A tryptophan sits on a helix of the target, a nucleotidyltransferase family protein from Parabacteroides, with leucines on one side and acidic residues on the other. The site continues across a short strand to further helical and loop residues. The binder is a nanobody (VHH), numbered sequentially rather than by an antibody scheme. All structures and binding effects here are computed, not measured.

Target sequence: MYIQQAIRKDVNRFTTICREHGIKTLYAFGSSVTDQFNPETSDIDLLVEMEDMEPMERGEKLLSLWDKLEAFFHRKVDLLTQKATTNPFLLQSINVTKLLLYDNQRKKVLI

Starting nanobody: QVQLVESGGGLVQPGRSLRLSCAASGYNISRLRMAWYRQAPGKQRELVASINHKGITYYADSVKGRFTISRDNGKNTVYLQMNSLKPEDTAVYYCNVELFDYWGQGTQVTVSS

Folding the sequences together gives this model.
Amino acid sequence: MYIQQAIRKDVNRFTTICREHGIKTLYAFGSSVTDQFNPETSDIDLLVEMEDMEPMERGEKLLSLWDKLEAFFHRKVDLLTQKATTNPFLLQSINVTKLLLYDNQRKKVLI
Amino acid sequence: QVQLVESGGGLVQPGRSLRLSCAASGYNISRLRMAWYRQAPGKQRELVASINHKGITYYADSVKGRFTISRDNGKNTVYLQMNSLKPEDTAVYYCNVELFDYWGQGTQVTVSS
């Protein structure tokens, strides 16, 4: 699976990115976690839950996180929060396919 | 900081059309998922339409075929074209940046005889 292989190449850098941005959890979902992923053309779909923080800090950290994840994967990332689940098609895709990548309670990458 | 300003609301008769605009400033919205929500008096705010960075759209069943969300990244603006308006469409309409959970002040749409 492409996303797991990409993380395993530099687990320390990925873990540092996650720790530095105040996230509770990070999931991959959709084609990113299936054999339908096309290394040439596919975006990576990620769902993030942030720790509680001031709105301006949250926005700054989300933008930084997004840029760092695109740099890490060398491709576009579609970064979503829980708000995206108000779209029932996205909610269904997430629930069927989600793969936990990082959990702050364990303070490590779970791949 | 992102600021969102909705405009284009008003009072119209049933069957007429309105076009709402959401002008963003402080950040380039071209990579962001954008949405329109509405809230009628006494009801919960509900998703009306959304559009992602690739132009892929979603519509609530109540507005499919009548409303069209679009974006003009050159103007940093999102639109909602509302055709065949019904009294049930009466609400305050809000523009939303999904990633930041940030909202405009809203624009009133009233559809009445």
């Amino acid at each position: 699976m492409y996303i797991q292989q990409a993380i395993r190449k530099d687990v320390n850098r990925f873990t540092t990115i996650c720790r530095e941005h105040g996230i509770k959890t990070l999931y991959a979902f959709g084609s990113s976690v299936t054999d339908q992923f096309n290394p040439e053309t596919s975006d990576i779909d990620l769902l993030v839950e942030m720790e509680d923080m001031e709105p301006m800090e949250r926005g700054e950290k989300l933008l930084s996180l997004w840029d760092k994840l695109e740099a890490f994967f060398h491709r576009k990332v579609d970064l979503l929060t829980q708000k995206a689940t108000t779209n029932p098609f996205l909610l269904q895709s997430i629930n069927v396919t989600k793969l936990l990548l990082y959990d702050n309670q364990r303070k490590k990458v779970l791949i | 900081q992102v600021q969102l300003v909705e405009s284009g609301g008003g009072l119209v008769q049933p069957g007429r059309s309105l076009r709402l605009s959401c002008a963003a400033s402080g950040y380039n919205i071209s990579r962001l998922r954008m949405a329109w929500y509405r809230q009628a008096p006494g009801k919960q705010r509900e998703l009306v339409a959304s559009i992602n960075h690739k132009g892929i759209t979603y519509y609530a069943d109540s507005v499919k075929g009548r409303f069209t969300i679009s974006r003009d990244n050159g103007k940093n603006t999102v639109y909602l074209q509302m055709n065949s308006l019904k009294p049930e469409d009466t609400a305050v309409y809000y523009c939303n940046v999904e990633l930041f959970d940030y909202w405009g002040q809203g624009t009133q749409v009233t559809v009445s005889s």

At the start, the binder's CDR1 and CDR3 cover target L62, L63 and W66. CDR2 reaches target D43 and N87 to F89, while CDR3 and framework residues meet target K83, A84 and T86.

## Candidate 1

D101F in the binder's CDR3 is predicted to weaken binding. The aspartate forms a salt bridge with target K83, whereas phenylalanine lies against T81, K83 and A84. The added packing apparently does not repay the lost charge pair.

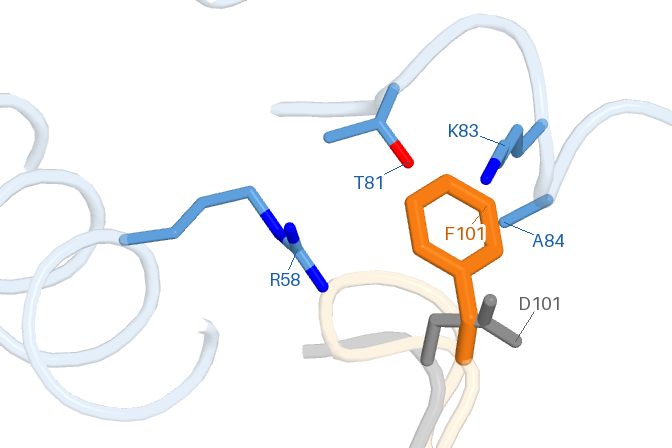
D101F, with the old side chain gray, the new one orange, and target R58, T81, K83 and A84 blue. In every panel, a dashed line is a polar contact in that particular model; a bond that most other predictions lack is treated as absent in the text.

## Candidate 2

With L32T+Y58F+L99T, computed affinity falls below the working design's. Binder L32 and L99 ordinarily share target W66, and Y58 lies along target N87 to F89. The candidate cannot be placed reliably, but small, polar threonines probably cover the tryptophan poorly.

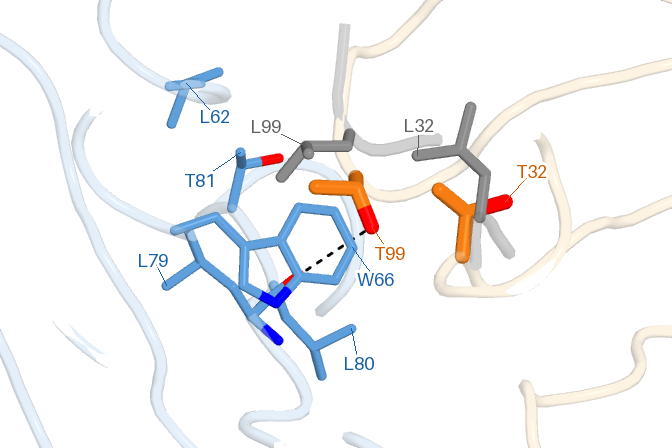
L99T and L32T near target L62, W66 and L79.

## Candidate 3

By the model's reckoning, Y27D+R33I+Y58H binds more weakly than the working design. The swaps replace a ring on target L63, the charge paired with target D78, and the tyrosine beside target P88. Any could matter, and the new contacts are uncertain.

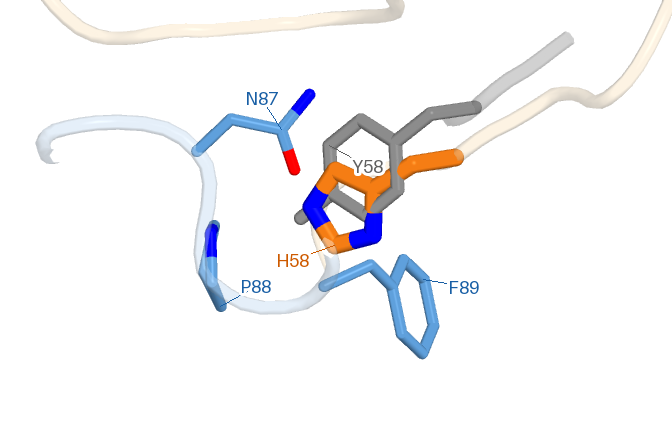
Y58H beside target N87, P88 and F89.

## Candidate 4

E98W in CDR3 is predicted to weaken binding greatly. The glutamate fits against target K83 and A84 and hydrogen-bonds to the A84 backbone. No dependable structure emerges, though a bulky indole seems unlikely to reproduce that fit.

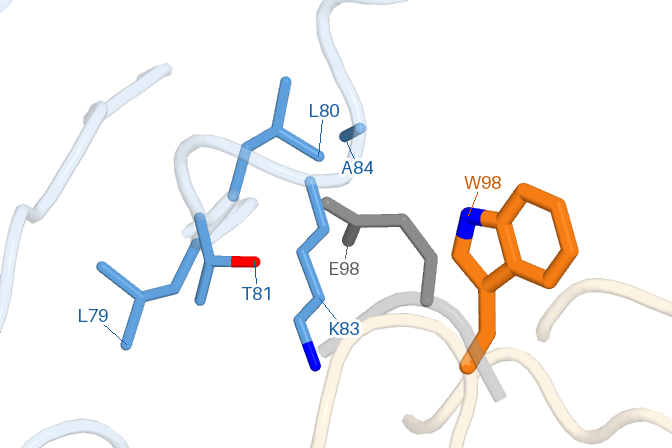
E98W near target T81, K83 and A84.

## Candidate 5

For L32M+R33V+E98D, modelled affinity drops sharply, and the binding geometry is unresolved. Valine cannot keep the salt bridge to target D78, aspartate may fall short of the target A84 backbone, and methionine changes the side chain facing target W66. Their costs cannot be separated.

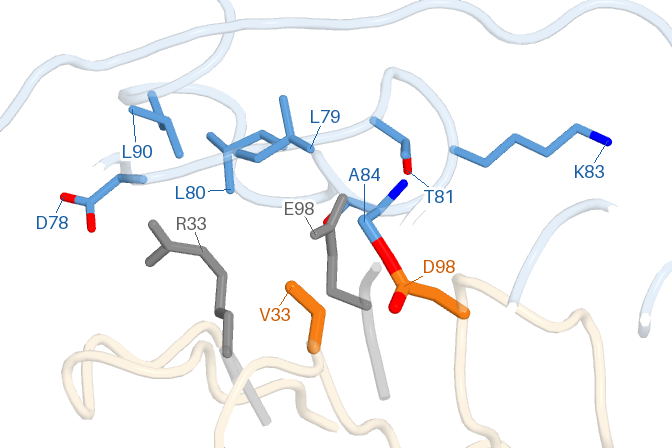
E98D and R33V with target D78, K83 and A84.

## Candidate 6

The model rates Y58N+E98R a far weaker binder, without settling on a pose. Asparagine removes the ring along target N87 to F89, while arginine could lose the bond to target A84 and repel nearby K83.

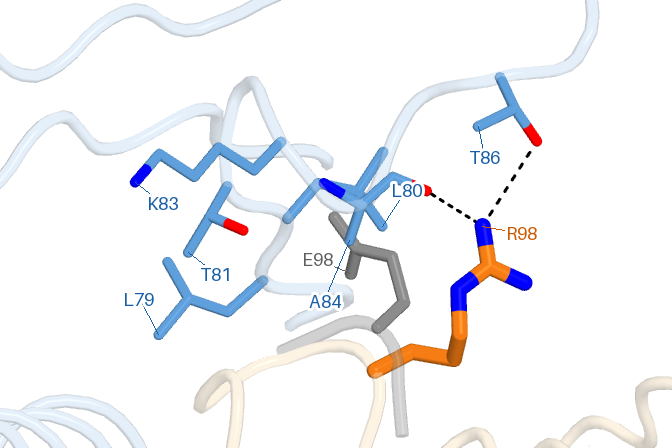
E98R near target K83, A84 and T86.

## Candidate 7

F100L in CDR3 is predicted to strengthen binding and joins the working design. Leucine keeps the phenylalanine's contacts with target L62 and L63 and adds G59. A smaller, branched side chain may settle more closely where glycine leaves the helix surface open.

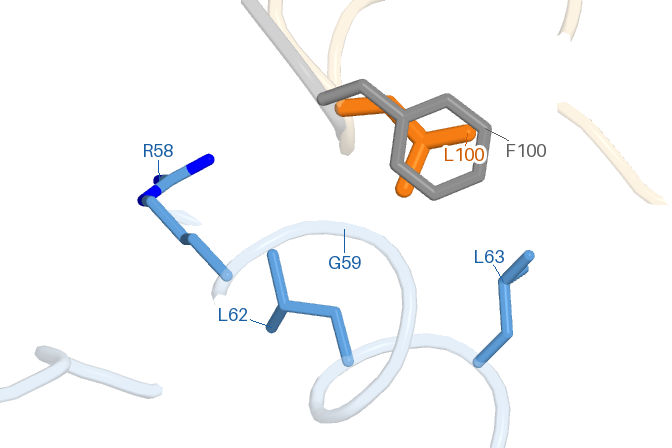
F100L against target G59, L62 and L63.

## Candidate 8

With K54H in CDR2, computed affinity roughly matches the working design's, so lysine stays. A salt bridge to target loop residue D43 becomes a hydrogen bond plus packing, apparently an even trade.

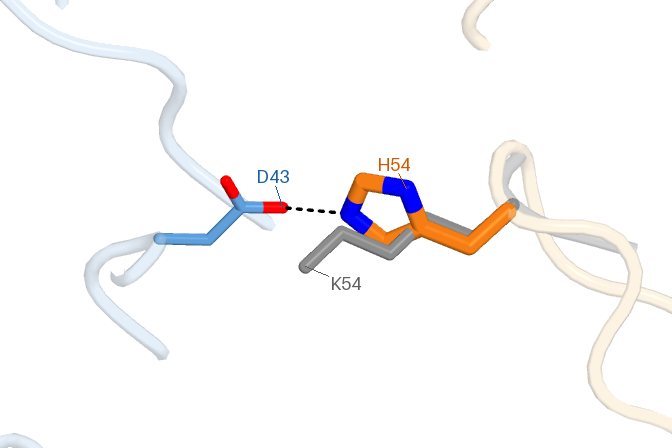
K54H beside target D43.

## Candidate 9

By the model's reckoning, I29L+L32F+L99I is a weaker binder. Binder position 29 has no lasting target contact either way. F32 adds target L63 to W66, and I99 exchanges target L80 for L62 and T81, while binder D101 loses its packing against target K83. Touching more of the hydrophobic patch evidently need not mean fitting better.

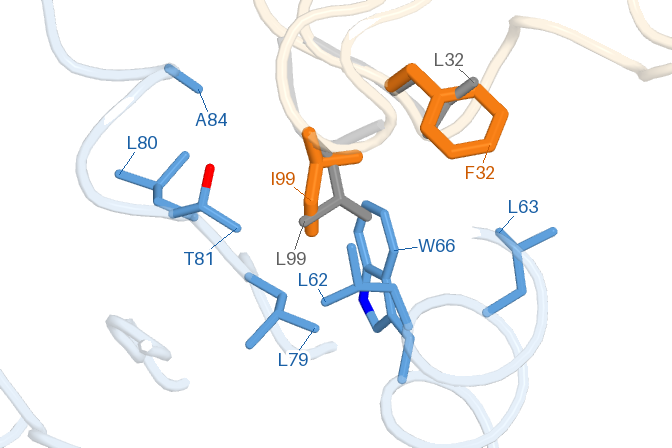
L99I and L32F among target L62, L63, W66 and L79.

## Candidate 10

L32F+H53R is predicted to strengthen binding, and both swaps carry forward. In CDR1, phenylalanine spans target L63 and W66, where leucine meets only W66. In CDR2, arginine turns a hydrogen bond with target D43 into a salt bridge and rests against target K76. Broader nonpolar cover, the charge pair or both could explain the gain.

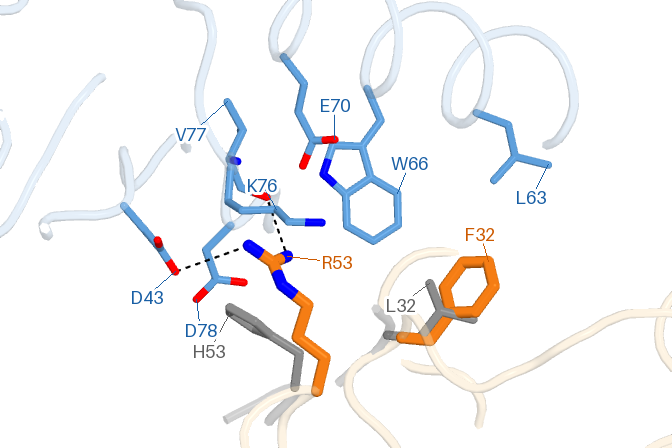
H53R and L32F with target D43, L63, W66 and K76.

## Candidate 11

For Y27M+K54H+L99I, modelled affinity decreases. M27 leaves target L63, H54 replaces the lysine's salt bridge to target D43 with a hydrogen bond, and I99 loses target L80. Binder R53 also shifts from target D43 to E70, and binder E98 stops packing against target A84, so no single cause stands out.

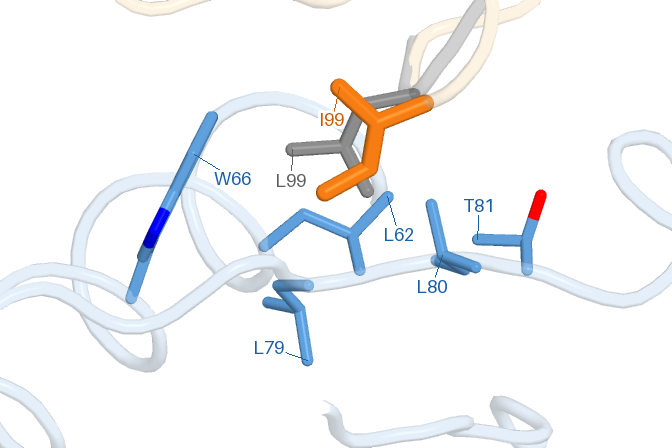
L99I near target W66, L79 and L80.

## Candidate 12

The model makes Y27D+R31K+E98R a much weaker binder, with no trustworthy placement. Binder Y27 normally covers target L63, and R31 lies on target W66 while pairing with D67 and E70. Both may suffer, but a large loss again accompanies replacing binder E98, next to target A84.

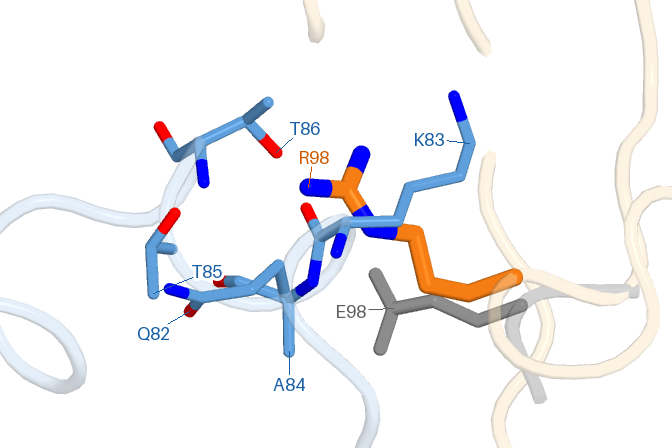
E98R laid onto the earlier design's pose, near target K83, A84 and T86.

## Candidate 13

L99I alone in CDR3 is predicted to weaken binding. Isoleucine keeps target W66 and L79 but trades L80 for L62. As the two side chains are equal in size, branching near the backbone probably fits less well here. This may also contribute to the losses in candidates 9 and 11.

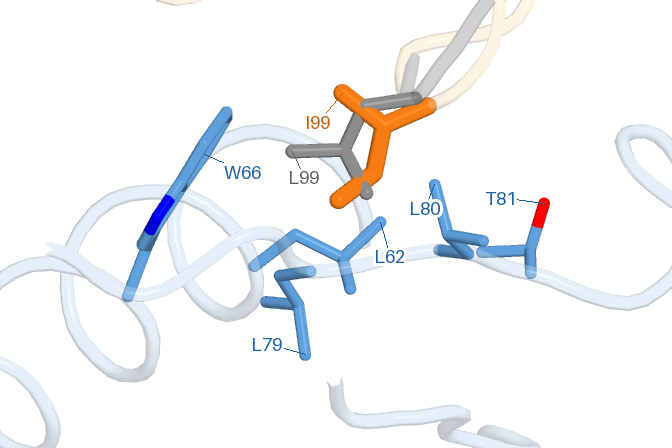
L99I among target L62, W66, L79 and L80.

## Candidate 14

With Y27M+S50D+K54H, computed affinity rises, and all three swaps enter the working design. In CDR2, S50 only grazes target N87, whereas D50 hydrogen-bonds to it. M27 gives up target L63, and H54 packs and hydrogen-bonds at target D43 in place of a salt bridge. Binder R53 moves its own salt bridge from target D43 to E70, close to the like-charged K76.

Y27M and K54H also appear in candidate 11, and K54H alone is about neutral. S50D is therefore a plausible source of the gain, though it is not isolated here.

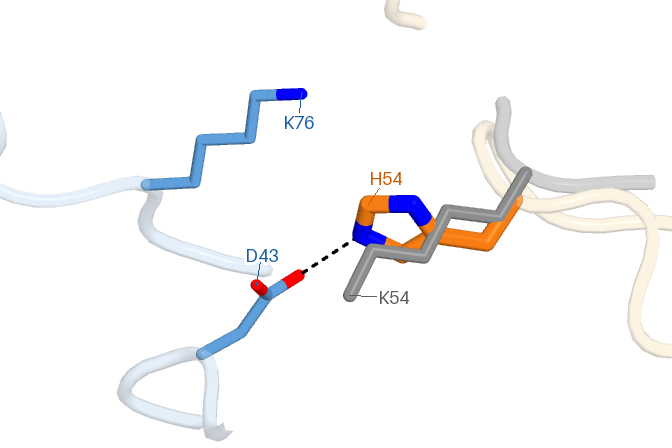
K54H with target D43 and K76.

## Candidate 15

By the model's reckoning, F32I+Y58F+L99R binds far more weakly, and its pose is uncertain. It removes the ring across target L63 and W66 and the hydroxyl from binder Y58. The likeliest cost is arginine's charge between nonpolar target W66 and L79.

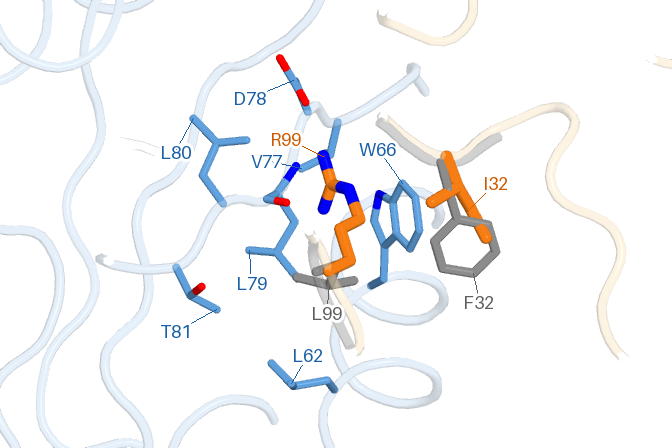
L99R and F32I laid onto the earlier design's pose, near target L62, W66 and L79.

## Candidate 16

D50L in CDR2 is predicted to weaken binding greatly. Leucine cannot hydrogen-bond to target N87 and hardly reaches it. Binder Y37 and L47 also lose target T86, and Y58 loses target P88, although R33 gains a bond to the target L79 backbone. The aspartate seems to help seat its neighbours.

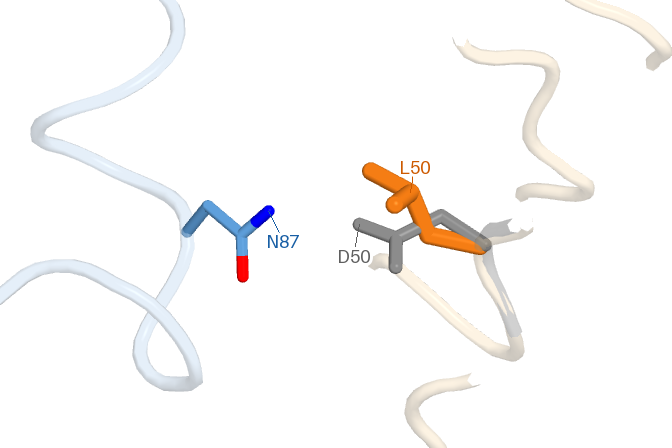
D50L beside target N87.

## Candidate 17

For F32M in CDR1, modelled affinity is about unchanged, and phenylalanine stays. Methionine holds target W66 but lets go of L63, while binder R33 picks up target L90. An aromatic ring appears optional here.

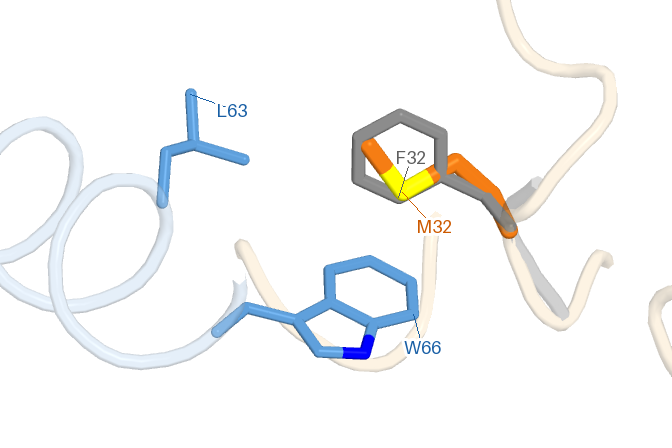
F32M with target L63 and W66.

## Candidate 18

The model rates R53A+L99Q a far weaker binder. Alanine gives up the salt bridge to target E70 and the packing against K76. Glutamine stays on target W66 but trades L79 for L80, bringing a polar amide to a nonpolar patch. Either swap could be costly.

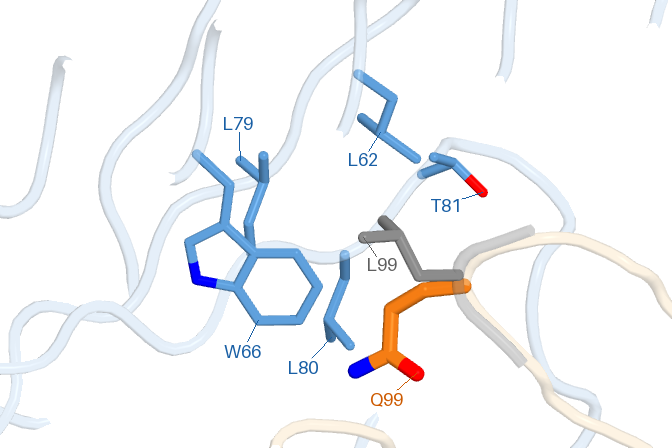
L99Q near target W66, L79 and L80.

## Candidate 19

H54W+E98F+L99V is predicted to weaken binding sharply, and yields no reliable complex. The swaps replace the hydrogen-bond partners of target D43 and A84 with large rings and shorten the side chain on target W66 and L79. The result fits the earlier losses at binder positions 98 and 99.

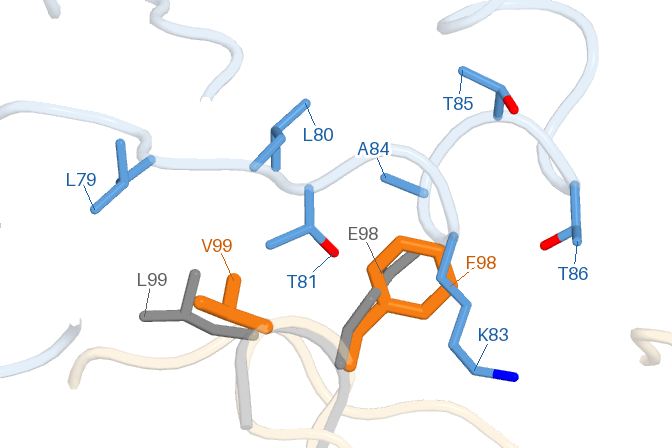
L99V and E98F laid onto the earlier design's pose, near target L79, K83 and A84.

## The resulting design

The best design is candidate 14, which carries Y27M+L32F+S50D+H53R+K54H+F100L. It is predicted to bind far better than the starting nanobody, and its interface is modelled with confidence.

Final sequence: QVQLVESGGGLVQPGRSLRLSCAASGMNISRFRMAWYRQAPGKQRELVADINRHGITYYADSVKGRFTISRDNGKNTVYLQMNSLKPEDTAVYYCNVELLDYWGQGTQVTVSS

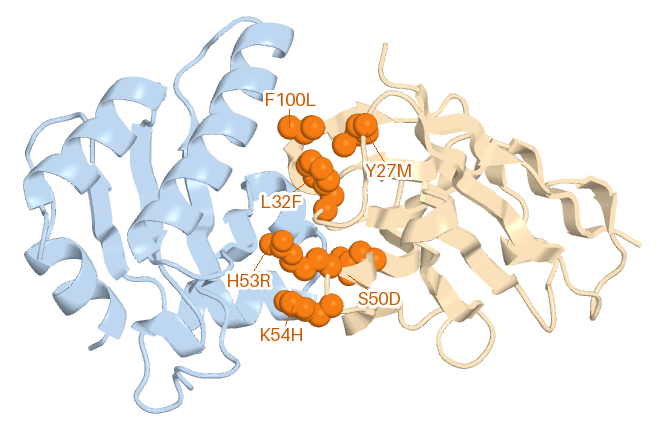
The whole final complex, with the target pale blue, the binder pale orange and the side chains that differ from the start as orange spheres.

## What this target wants

The predictions favor well-fitted nonpolar side chains around target L62, L63 and W66: leucine at binder positions 99 and 100, and phenylalanine or methionine at 32.

Around that patch they favor polar partners, with binder E98 on the target A84 backbone, D101 on target K83 and D50 on target N87. Either histidine or lysine at binder position 54 suits target D43. The best design also pairs binder R31, R33 and R53 with the target's acidic D67, E70 and D78, and lays Y58 along target N87 to F89, though none of these four is varied alone. Framework Y37, L47 and W103 contact the target between K83 and N87 and remain untested.

The clearest things to avoid, according to the predictions, are hydrophobic replacements for the acids at binder positions 50, 98 and 101, and even the modest change to isoleucine at 99. Every candidate that replaces binder E98 or L99 fares worse, although most carry other swaps too.